The surface this binder covers is mostly helical, a patch of leucines, valines and tyrosines bordered by charged side chains. It belongs to an ECF-subfamily RNA polymerase sigma-70 factor from Bacillales.

Target sequence: MCSEEDVRLAQQGHKEAFVRVIKATEGTMYRVAKSILHSEEGVADAIQDTILKSYSSITSLREPRFFKTWIIRILINRCHQMLTSDRRFVPLGDWIESVEEAVSYESVELQDVLNRLKVDHRVIVTLYYLEDIPINDISEMLQIPAGTVKSRLSAARKQLVILLRSEGEGRISYDFH

Starting minibinder: MSPLKKIQKIFLKFFEKDYDEYLEAYKKTKNDPKKSEIYKKYFKSALRDLEELKKIIEEEEKQ

Backbone model:
Amino acid sequence: MCSEEDVRLAQQGHKEAFVRVIKATEGTMYRVAKSILHSEEGVADAIQDTILKSYSSITSLREPRFFKTWIIRILINRCHQMLTSDRRFVPLGDWIESVEEAVSYESVELQDVLNRLKVDHRVIVTLYYLEDIPINDISEMLQIPAGTVKSRLSAARKQLVILLRSEGEGRISYDFH
Amino acid sequence: MSPLKKIQKIFLKFFEKDYDEYLEAYKKTKNDPKKSEIYKKYFKSALRDLEELKKIIEEEEKQ
């Protein structure tokens, strides 16, 4: 949990305090960006852009206790901007991106299950379950009503039940990378 | 334990969190009929999903 004192110090120009609050949220930023973007390069770029924007804007944050919600909202907005820009680089022809047969479902990782969810569900699951962020904060981060957050979460749970059940039907290829 | 079973148990814990939080919200909002009814709907939905996941895990333990 990032310290409100460090946020206040960062607002006063203390660079080491800013580094500390970024380090406290960096893991969350990575997992959220990864839930939206397809490439590690895109994730790294989004986080870097978010850090730069937050450094220049941190004095506009009225209440230090909302820093995490504030910076994750900046990150999500940047990720969405990158998605609209990056679509122009996807050729209609051959895909060389790692579309491979799954070697074995015994190597299934948590990220593999998450990647099979729709983006809206994957983001909700990441924020709520993995990052333990309250519904009202998620509502602010995503700019949607709390009721919509709850209904998406319910839909995501139903999808997860389906995904976690179907593993026993065969050795089907999955995209793991 | 298998990697899939580890993931199933991770989500089981997450679904239990949903049920517990909505049930507590339901108990705390008995003075507000609109909120109480909303939370009742949410914890029932969470309970249904939780029970389904438990059933999946139990079926795999028998195999």
């Amino acid at each position: 949990m990032c310290s409100e004192e460090d946020v206040r110090l960062a607002q006063q120009g203390h660079k080491e305090a800013f580094v500390r609050v970024i380090k406290a949220t960096e893991g969350t930023m990575y997992r959220v960006a990864k839930s939206i973007l397809h490439s590690e390069e895109g994730v790294a770029d989004a986080i870097q852009d978010t850090i730069l924007k937050s450094y220049s804007s941190i004095t506009s944050l009225r209440e230090p206790r909302f820093f995490k919600t504030w910076i994750i909202r900046i990150l999500i907005n940047r990720c969405h901007q990158m998605l609209t820009s990056d679509r122009r680089f996807v050729p209609l022809g051959d895909w060389i991106e790692s579309v491979e047969e799954a070697v074995s479902y015994e190597s299934v990782e948590l990220q593999d299950v998450l990647n099979r969810l729709k983006v809206d569900h994957r983001v909700i699951v990441t924020l709520y379950y993995l990052e333990d962020i309250p519904i009202n904060d998620i509502s602010e981060m995503l700019q949607i009503p709390a009721g919509t957050v709850k209904s998406r979460l319910s839909a995501a749970r139903k999808q997860l039940v389906i995904l976690l059940r179907s593993e026993g039907e065969g050795r089907i290829s999955y995209d793991f990378h | 334990m298998s990697p899939l079973k580890k993931i199933q148990k991770i989500f089981l814990k997450f679904f239990e969190k949903d049920y517990d939080e909505y049930l507590e919200a339901y108990k705390k909002t008995k003075n507000d009929p609109k909120k109480s009814e909303i939370y009742k709907k949410y914890f029932k939905s969470a309970l249904r999903d939780l029970e389904e996941l438990k059933k999946i895990i139990e079926e795999e333990e028998k195999q």

The binder has 63 residues, so every higher residue number belongs to the target. All structures and binding effects here are computed, not measured.

## Variant 1

Binder Pro3 rests against target Glu106, while Ser45 hydrogen-bonds to Ser154 and Arg157. Is P3A/S45M expected to bind less well than the starting design? Yes, weaker binding is predicted. Both new side chains only graze the target, and either the lost packing or the lost hydrogen bonds could be responsible.

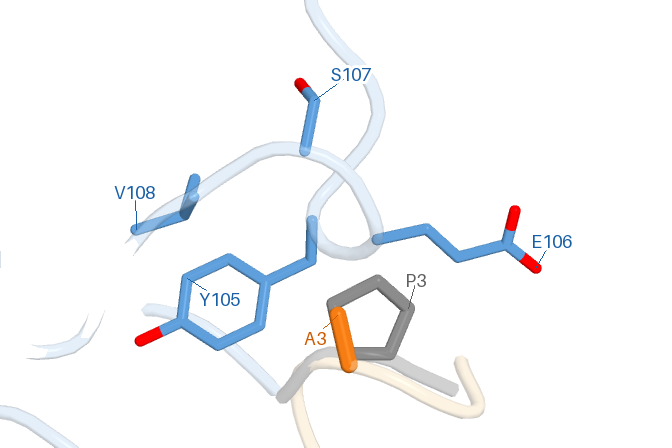
P3A, with the old side chain gray, the new one orange, and target Tyr105 through Val108 blue. The close-ups each come from a single predicted structure, whose polar contacts are dashed; a bond that most other predictions lack is treated as absent in the text.

## Variant 2

Binder Gln8 hydrogen-bonds to the Leu164 backbone, and Phe15 nestles among Tyr129, Arg157, Leu160 and Val161. Should we expect Q8F/F15W to leave binding intact, or change it? The predicted change is much for the worse, and the binder cannot be placed reliably. Tryptophan may be too bulky here, and a phenylalanine side chain cannot supply Gln8's hydrogen bond.

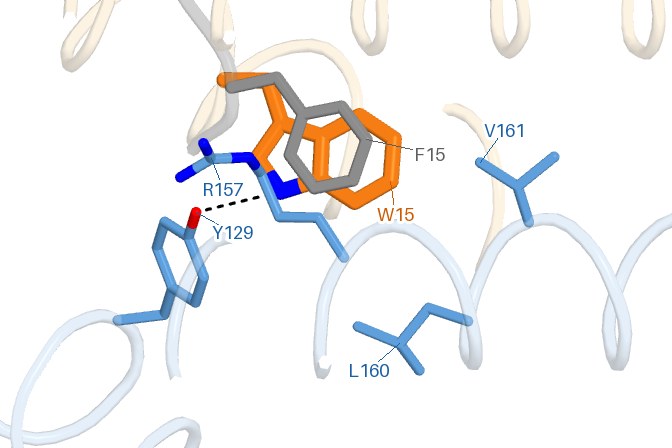
F15W with target Tyr129, Arg157, Leu160 and Val161.

## Variant 3

Binder Phe11 touches Leu110, Leu160 and Leu164. Asp18 hydrogen-bonds to Tyr128 and Tyr129 and forms a salt bridge with Arg157. What does F11I/D18W do to predicted affinity? It lowers it sharply, leaving no trustworthy bound structure. Shrinking a hydrophobic anchor and dismantling a polar network could each be costly.

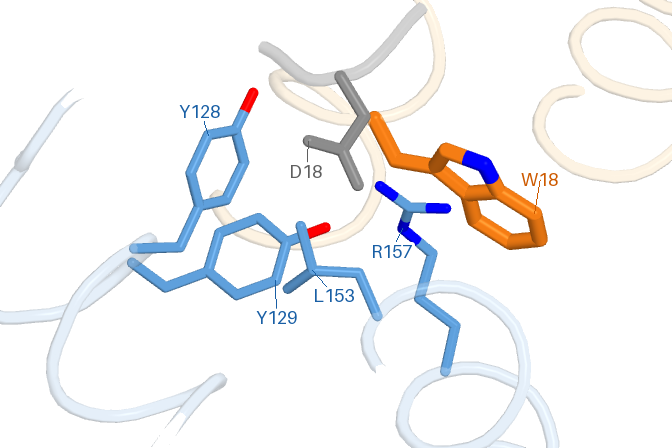
D18W with target Tyr128, Tyr129 and Arg157.

## Variant 4

Binder Leu4 brushes Leu164, while Ile7 lies against Val108, Glu109, Leu110 and Val113. Is binding preserved in L4G/I7W? No, predicted binding is greatly reduced. Gly4 makes no lasting contact, Trp7 turns to Leu164, and Gln8 loses its hydrogen bond. The large ring may not fit isoleucine's place, and glycine may loosen the helix.

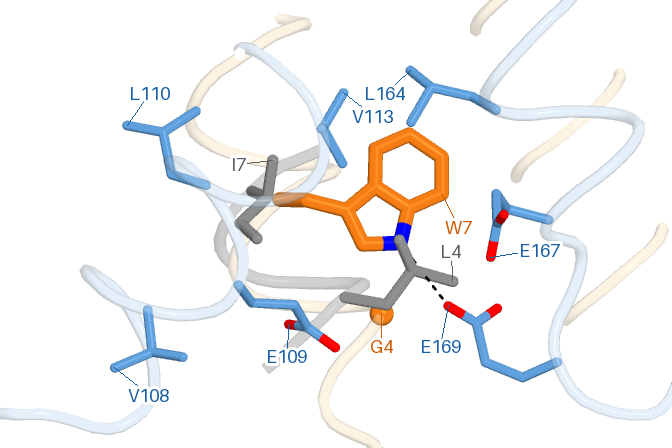
L4G/I7W with target Val108, Leu110, Val113 and Leu164.

## Variant 5

Binder Phe14 leans on Tyr129 and Leu130, farther along the first helix from Leu4 and its light touch on Leu164. Does L4V/F14M make the binder stickier? No, it is predicted to be far less sticky. Val4 skims Glu167, Met14 keeps only Tyr129, and both Gln8 and Leu53 let go of Leu164, suggesting a wider shift in fit.

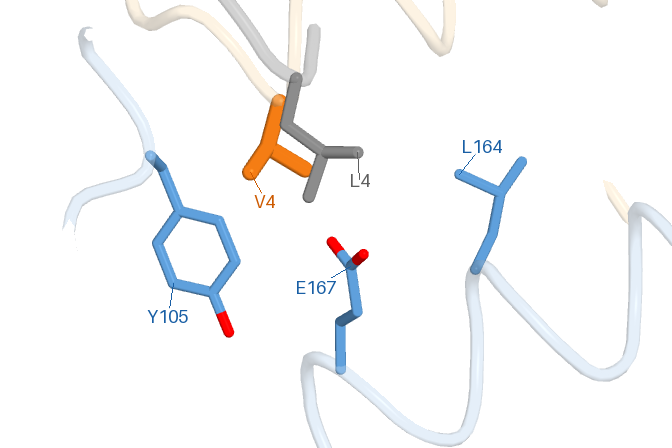
L4V with target Tyr105, Leu164 and Glu167.

## Variant 6

The starting design is still the running best, with Gln8 bonded to the Leu164 backbone and Phe14 against Tyr129 and Leu130. Would we anticipate that Q8R/F14K binds less well? No, better binding is predicted, and both edits carry forward.

Arg8 keeps the backbone bond and adds packing against Leu164. Lys14 lies along Tyr129, bonds to its backbone and pairs with Asp132. Elsewhere, binder Glu59 gains a salt bridge to Arg165. Long, positively tipped side chains may help by combining packing with polar bonds, though neither edit can be credited alone.

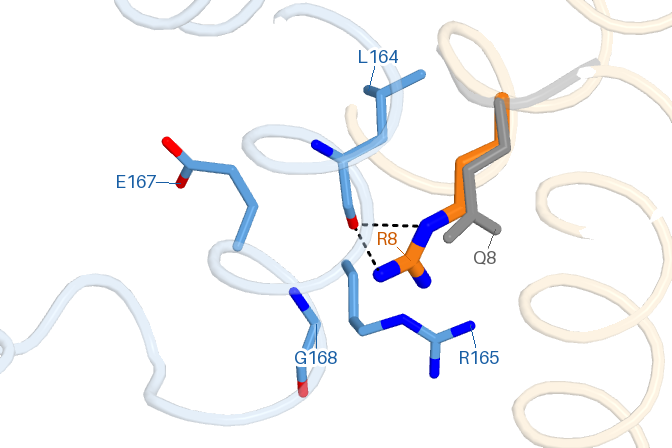
Q8R with target Leu164, Arg165 and Glu167.

## Variant 7

Binder Lys28 has no stable target contact, while Glu52, on the second helix, pairs with Arg165. Should we expect K28E/E52K to change binding? No, predicted binding stays about level, and the running best stands. Lys52 settles against Val161, perhaps offsetting the lost salt bridge.

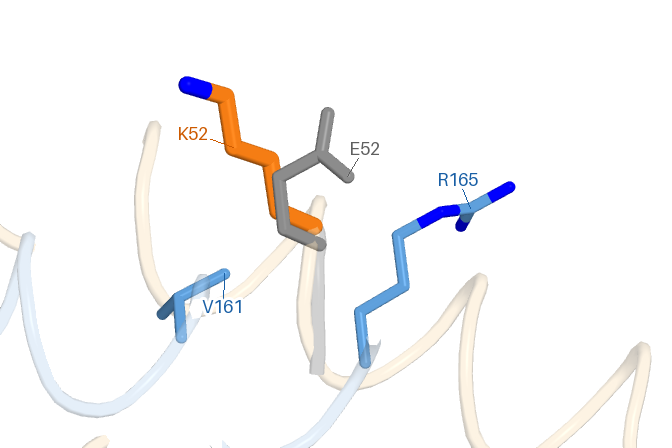
E52K with target Val161 and Arg165.

## Variant 8

Binder Leu4 now rests on Glu167, and Arg48 has no consistent partner. What does L4H/R48M do to predicted affinity? It lowers it, so neither edit is kept. His4 only brushes Ser166, Glu167 and Gly168, and Met48 stays unengaged. Looser packing and loss of the Glu59 salt bridge may outweigh new bonds from Ser45 and Asp49 to Lys158.

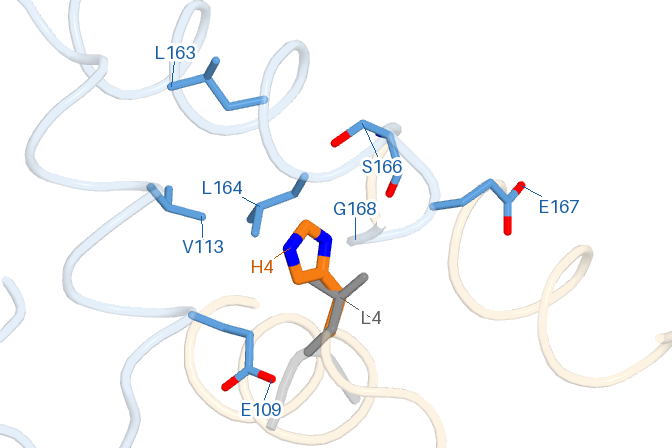
L4H with target Ser166, Glu167 and Gly168.

## Variant 9

Binder Lys14 holds Tyr129 and Asp132, and Phe15 occupies its largely hydrophobic site by Leu160 and Val161. Is binding preserved in K14E/F15Y? No, it falls steeply in the prediction, with no dependable placement of the binder. Glu14 probably repels Asp132, and tyrosine's hydroxyl may be hard to accommodate.

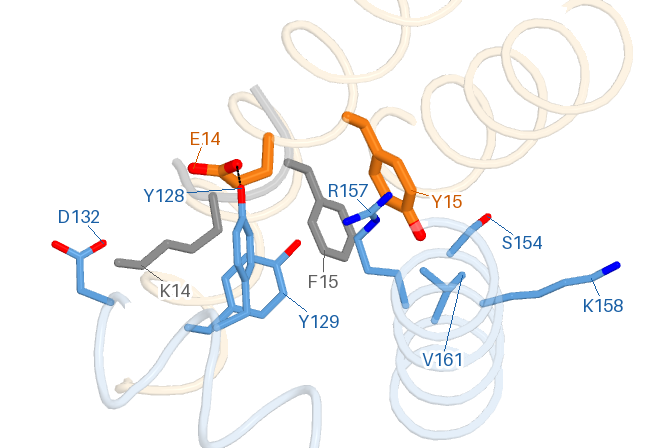
K14E/F15Y with target Tyr129, Asp132, Arg157 and Val161.

## Variant 10

Binder Ile10 makes no sustained contact, and Ser45 hydrogen-bonds to Ser154 and Arg157. Does I10M/S45D make the binder stickier? Yes, it is predicted to be stickier, and it becomes the running best.

Met10 reaches Leu130, while Asp45 bonds to Ser154 alone. Methionine may extend the hydrophobic contact, and aspartate may suit its positive surroundings, but their contributions cannot be separated. The gain comes despite binder Arg48 now sitting near the like charges of Arg157 and Lys158.

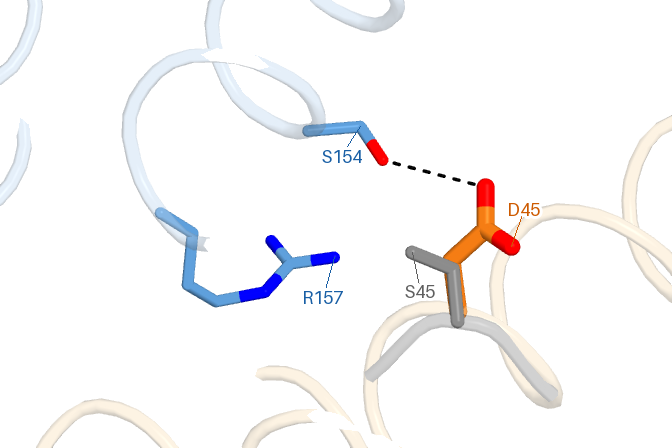
S45D with target Ser154 and Arg157.

## Variant 11

Binder Pro3 now touches Glu109, and Lys17 has no regular partner. Is P3R/K17R expected to bind less well? No, comparable binding is predicted, and the running best stays. Arg3 pairs with Glu109 and Arg17 with Asp132. These salt bridges may add little because water competes for the charges.

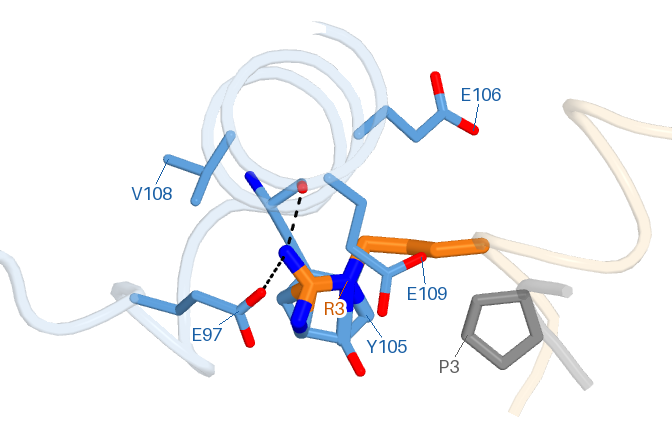
P3R with target Tyr105, Glu106 and Glu109.

## Variant 12

Neither Lys17 nor Lys28 of the binder steadily engages the target. Should we expect K17R/K28E to leave binding intact, or change it? Leave it intact, by the prediction, and neither edit is adopted. Arg17 again reaches Asp132, which Lys14 may already satisfy.

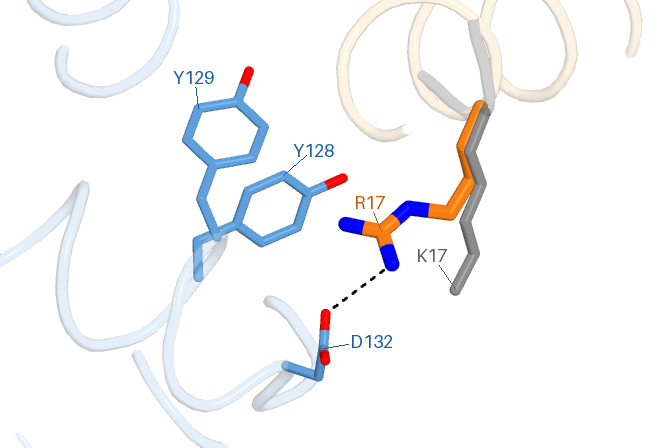
K17R with target Tyr128, Tyr129 and Asp132.

## Variant 13

Binder Arg48 sits near Arg157 and Lys158, and Glu52 pairs with Arg165. What does R48E/E52K do to predicted affinity? Nothing meaningful, so the running best holds. The like-charge pairing at 48 disappears, Asp45 bridges to Arg157 and Lys158, and Lys52 meets Val161. However, positions 52 and 59 both lose their bridges to Arg165, so gains and losses may cancel.

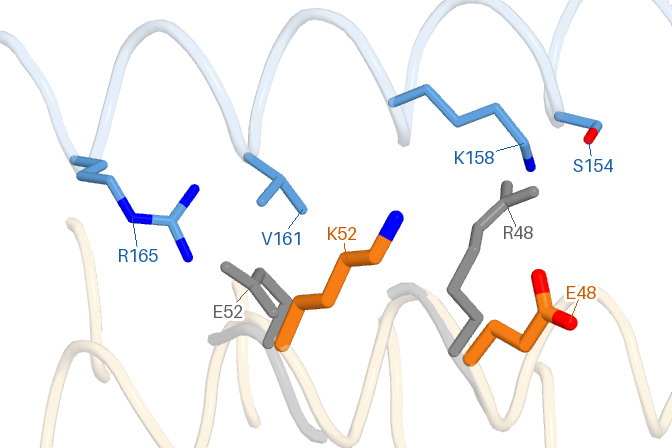
R48E/E52K with target Lys158, Val161 and Arg165.

## Variant 14

Binder Glu60, like Lys17, lacks a lasting target contact. Is binding preserved in K17R/E60A? Yes, predicted binding is essentially preserved, and the running best is unchanged. Arg17 pairs with Asp132 and Ala60 stays unengaged. Ile56 gains Leu164 while Met10 loses Leu130, possibly an even trade.

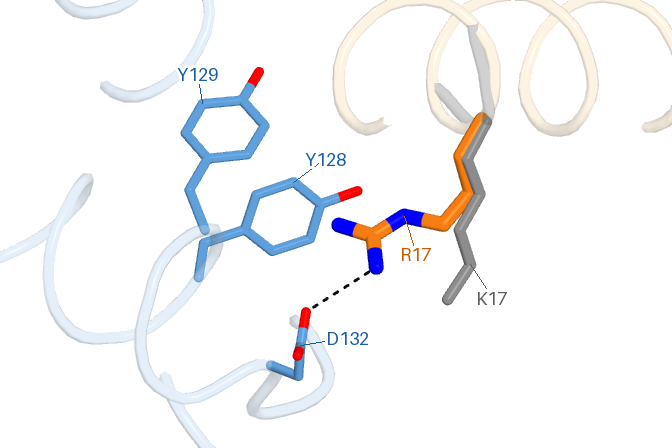
K17R beside target Tyr128, Tyr129 and Asp132.

## Variant 15

Binder Leu23 and Ile38, one on each helix, have no steady hold on the target. Does L23Y/I38L make the binder stickier? No, it is modelled as about equally sticky, and the edits are dropped. Neither replacement engages the target, which likely explains the tie.

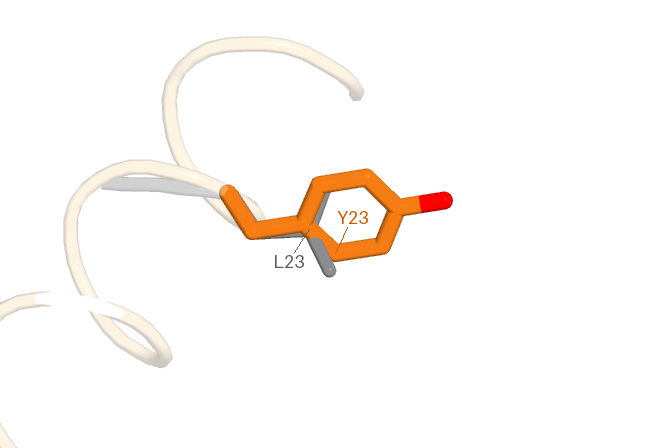
L23Y, with no target residue near enough to draw.

## Variant 16

Binder Lys14 contacts Tyr129 and Asp132, and Ile56 lies against Arg165. Would K14D/I56N be expected to bind less well than the running best? Yes, far weaker binding is predicted, and no reliable complex emerges. As with glutamate, an acid at 14 probably repels Asp132, though losing isoleucine's packing may also matter.

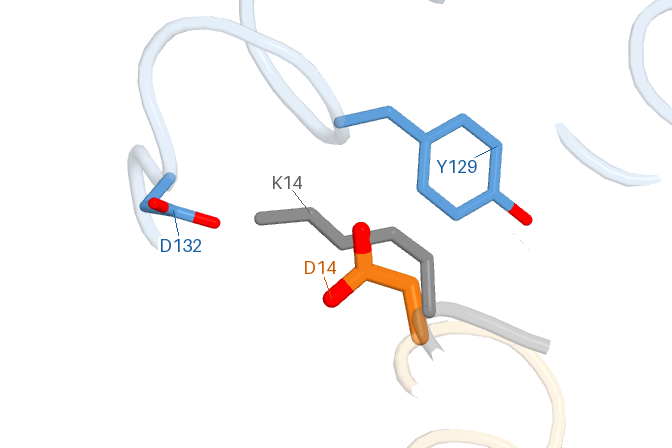
K14D laid onto the earlier design's pose, with target Tyr129 and Asp132.

## What this target wants

The best design overall carries Q8R/I10M/F14K/S45D. It is predicted to bind better than the start, and its interface is modelled with confidence.

Final sequence: MSPLKKIRKMFLKKFEKDYDEYLEAYKKTKNDPKKSEIYKKYFKDALRDLEELKKIIEEEEKQ

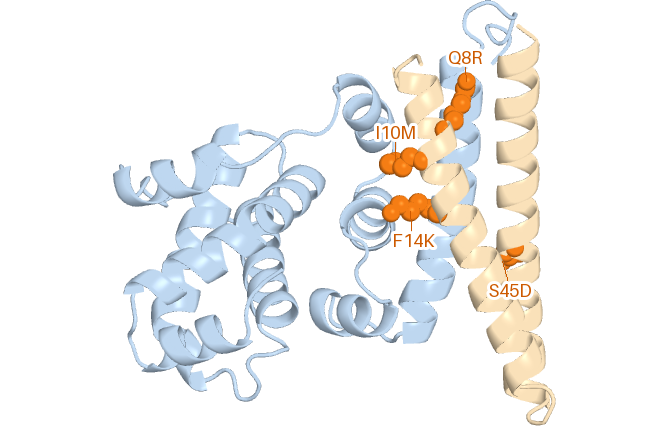
The final complex, with the target pale blue, the binder pale orange and the changed side chains as orange spheres.

On the binder's first helix, the predictions favor a hydrophobic strip of Ile7, Met10, Phe11 and Phe15, covering target Leu110, Tyr129, Leu130, Leu160 and Leu164. Around it they favor Arg8 reaching the Leu164 backbone, a positive Lys14 facing Asp132, and a small, acidic Asp18 joining Tyr128, Tyr129 and Arg157.

On the second helix, the favored design has Asp45 bonding to Ser154, Asp49 pairing with Arg157, and Ile56, Glu52 and Glu59 around Arg165, although variants with lysine at 52 fare about as well.

The predictions argue against acids at 14, larger rings at 15, tryptophan at 7 or 18, and replacing Leu4, with the caution that each was tried alongside another edit. Extra salt bridges from positions 3 and 17 bring no clear predicted benefit.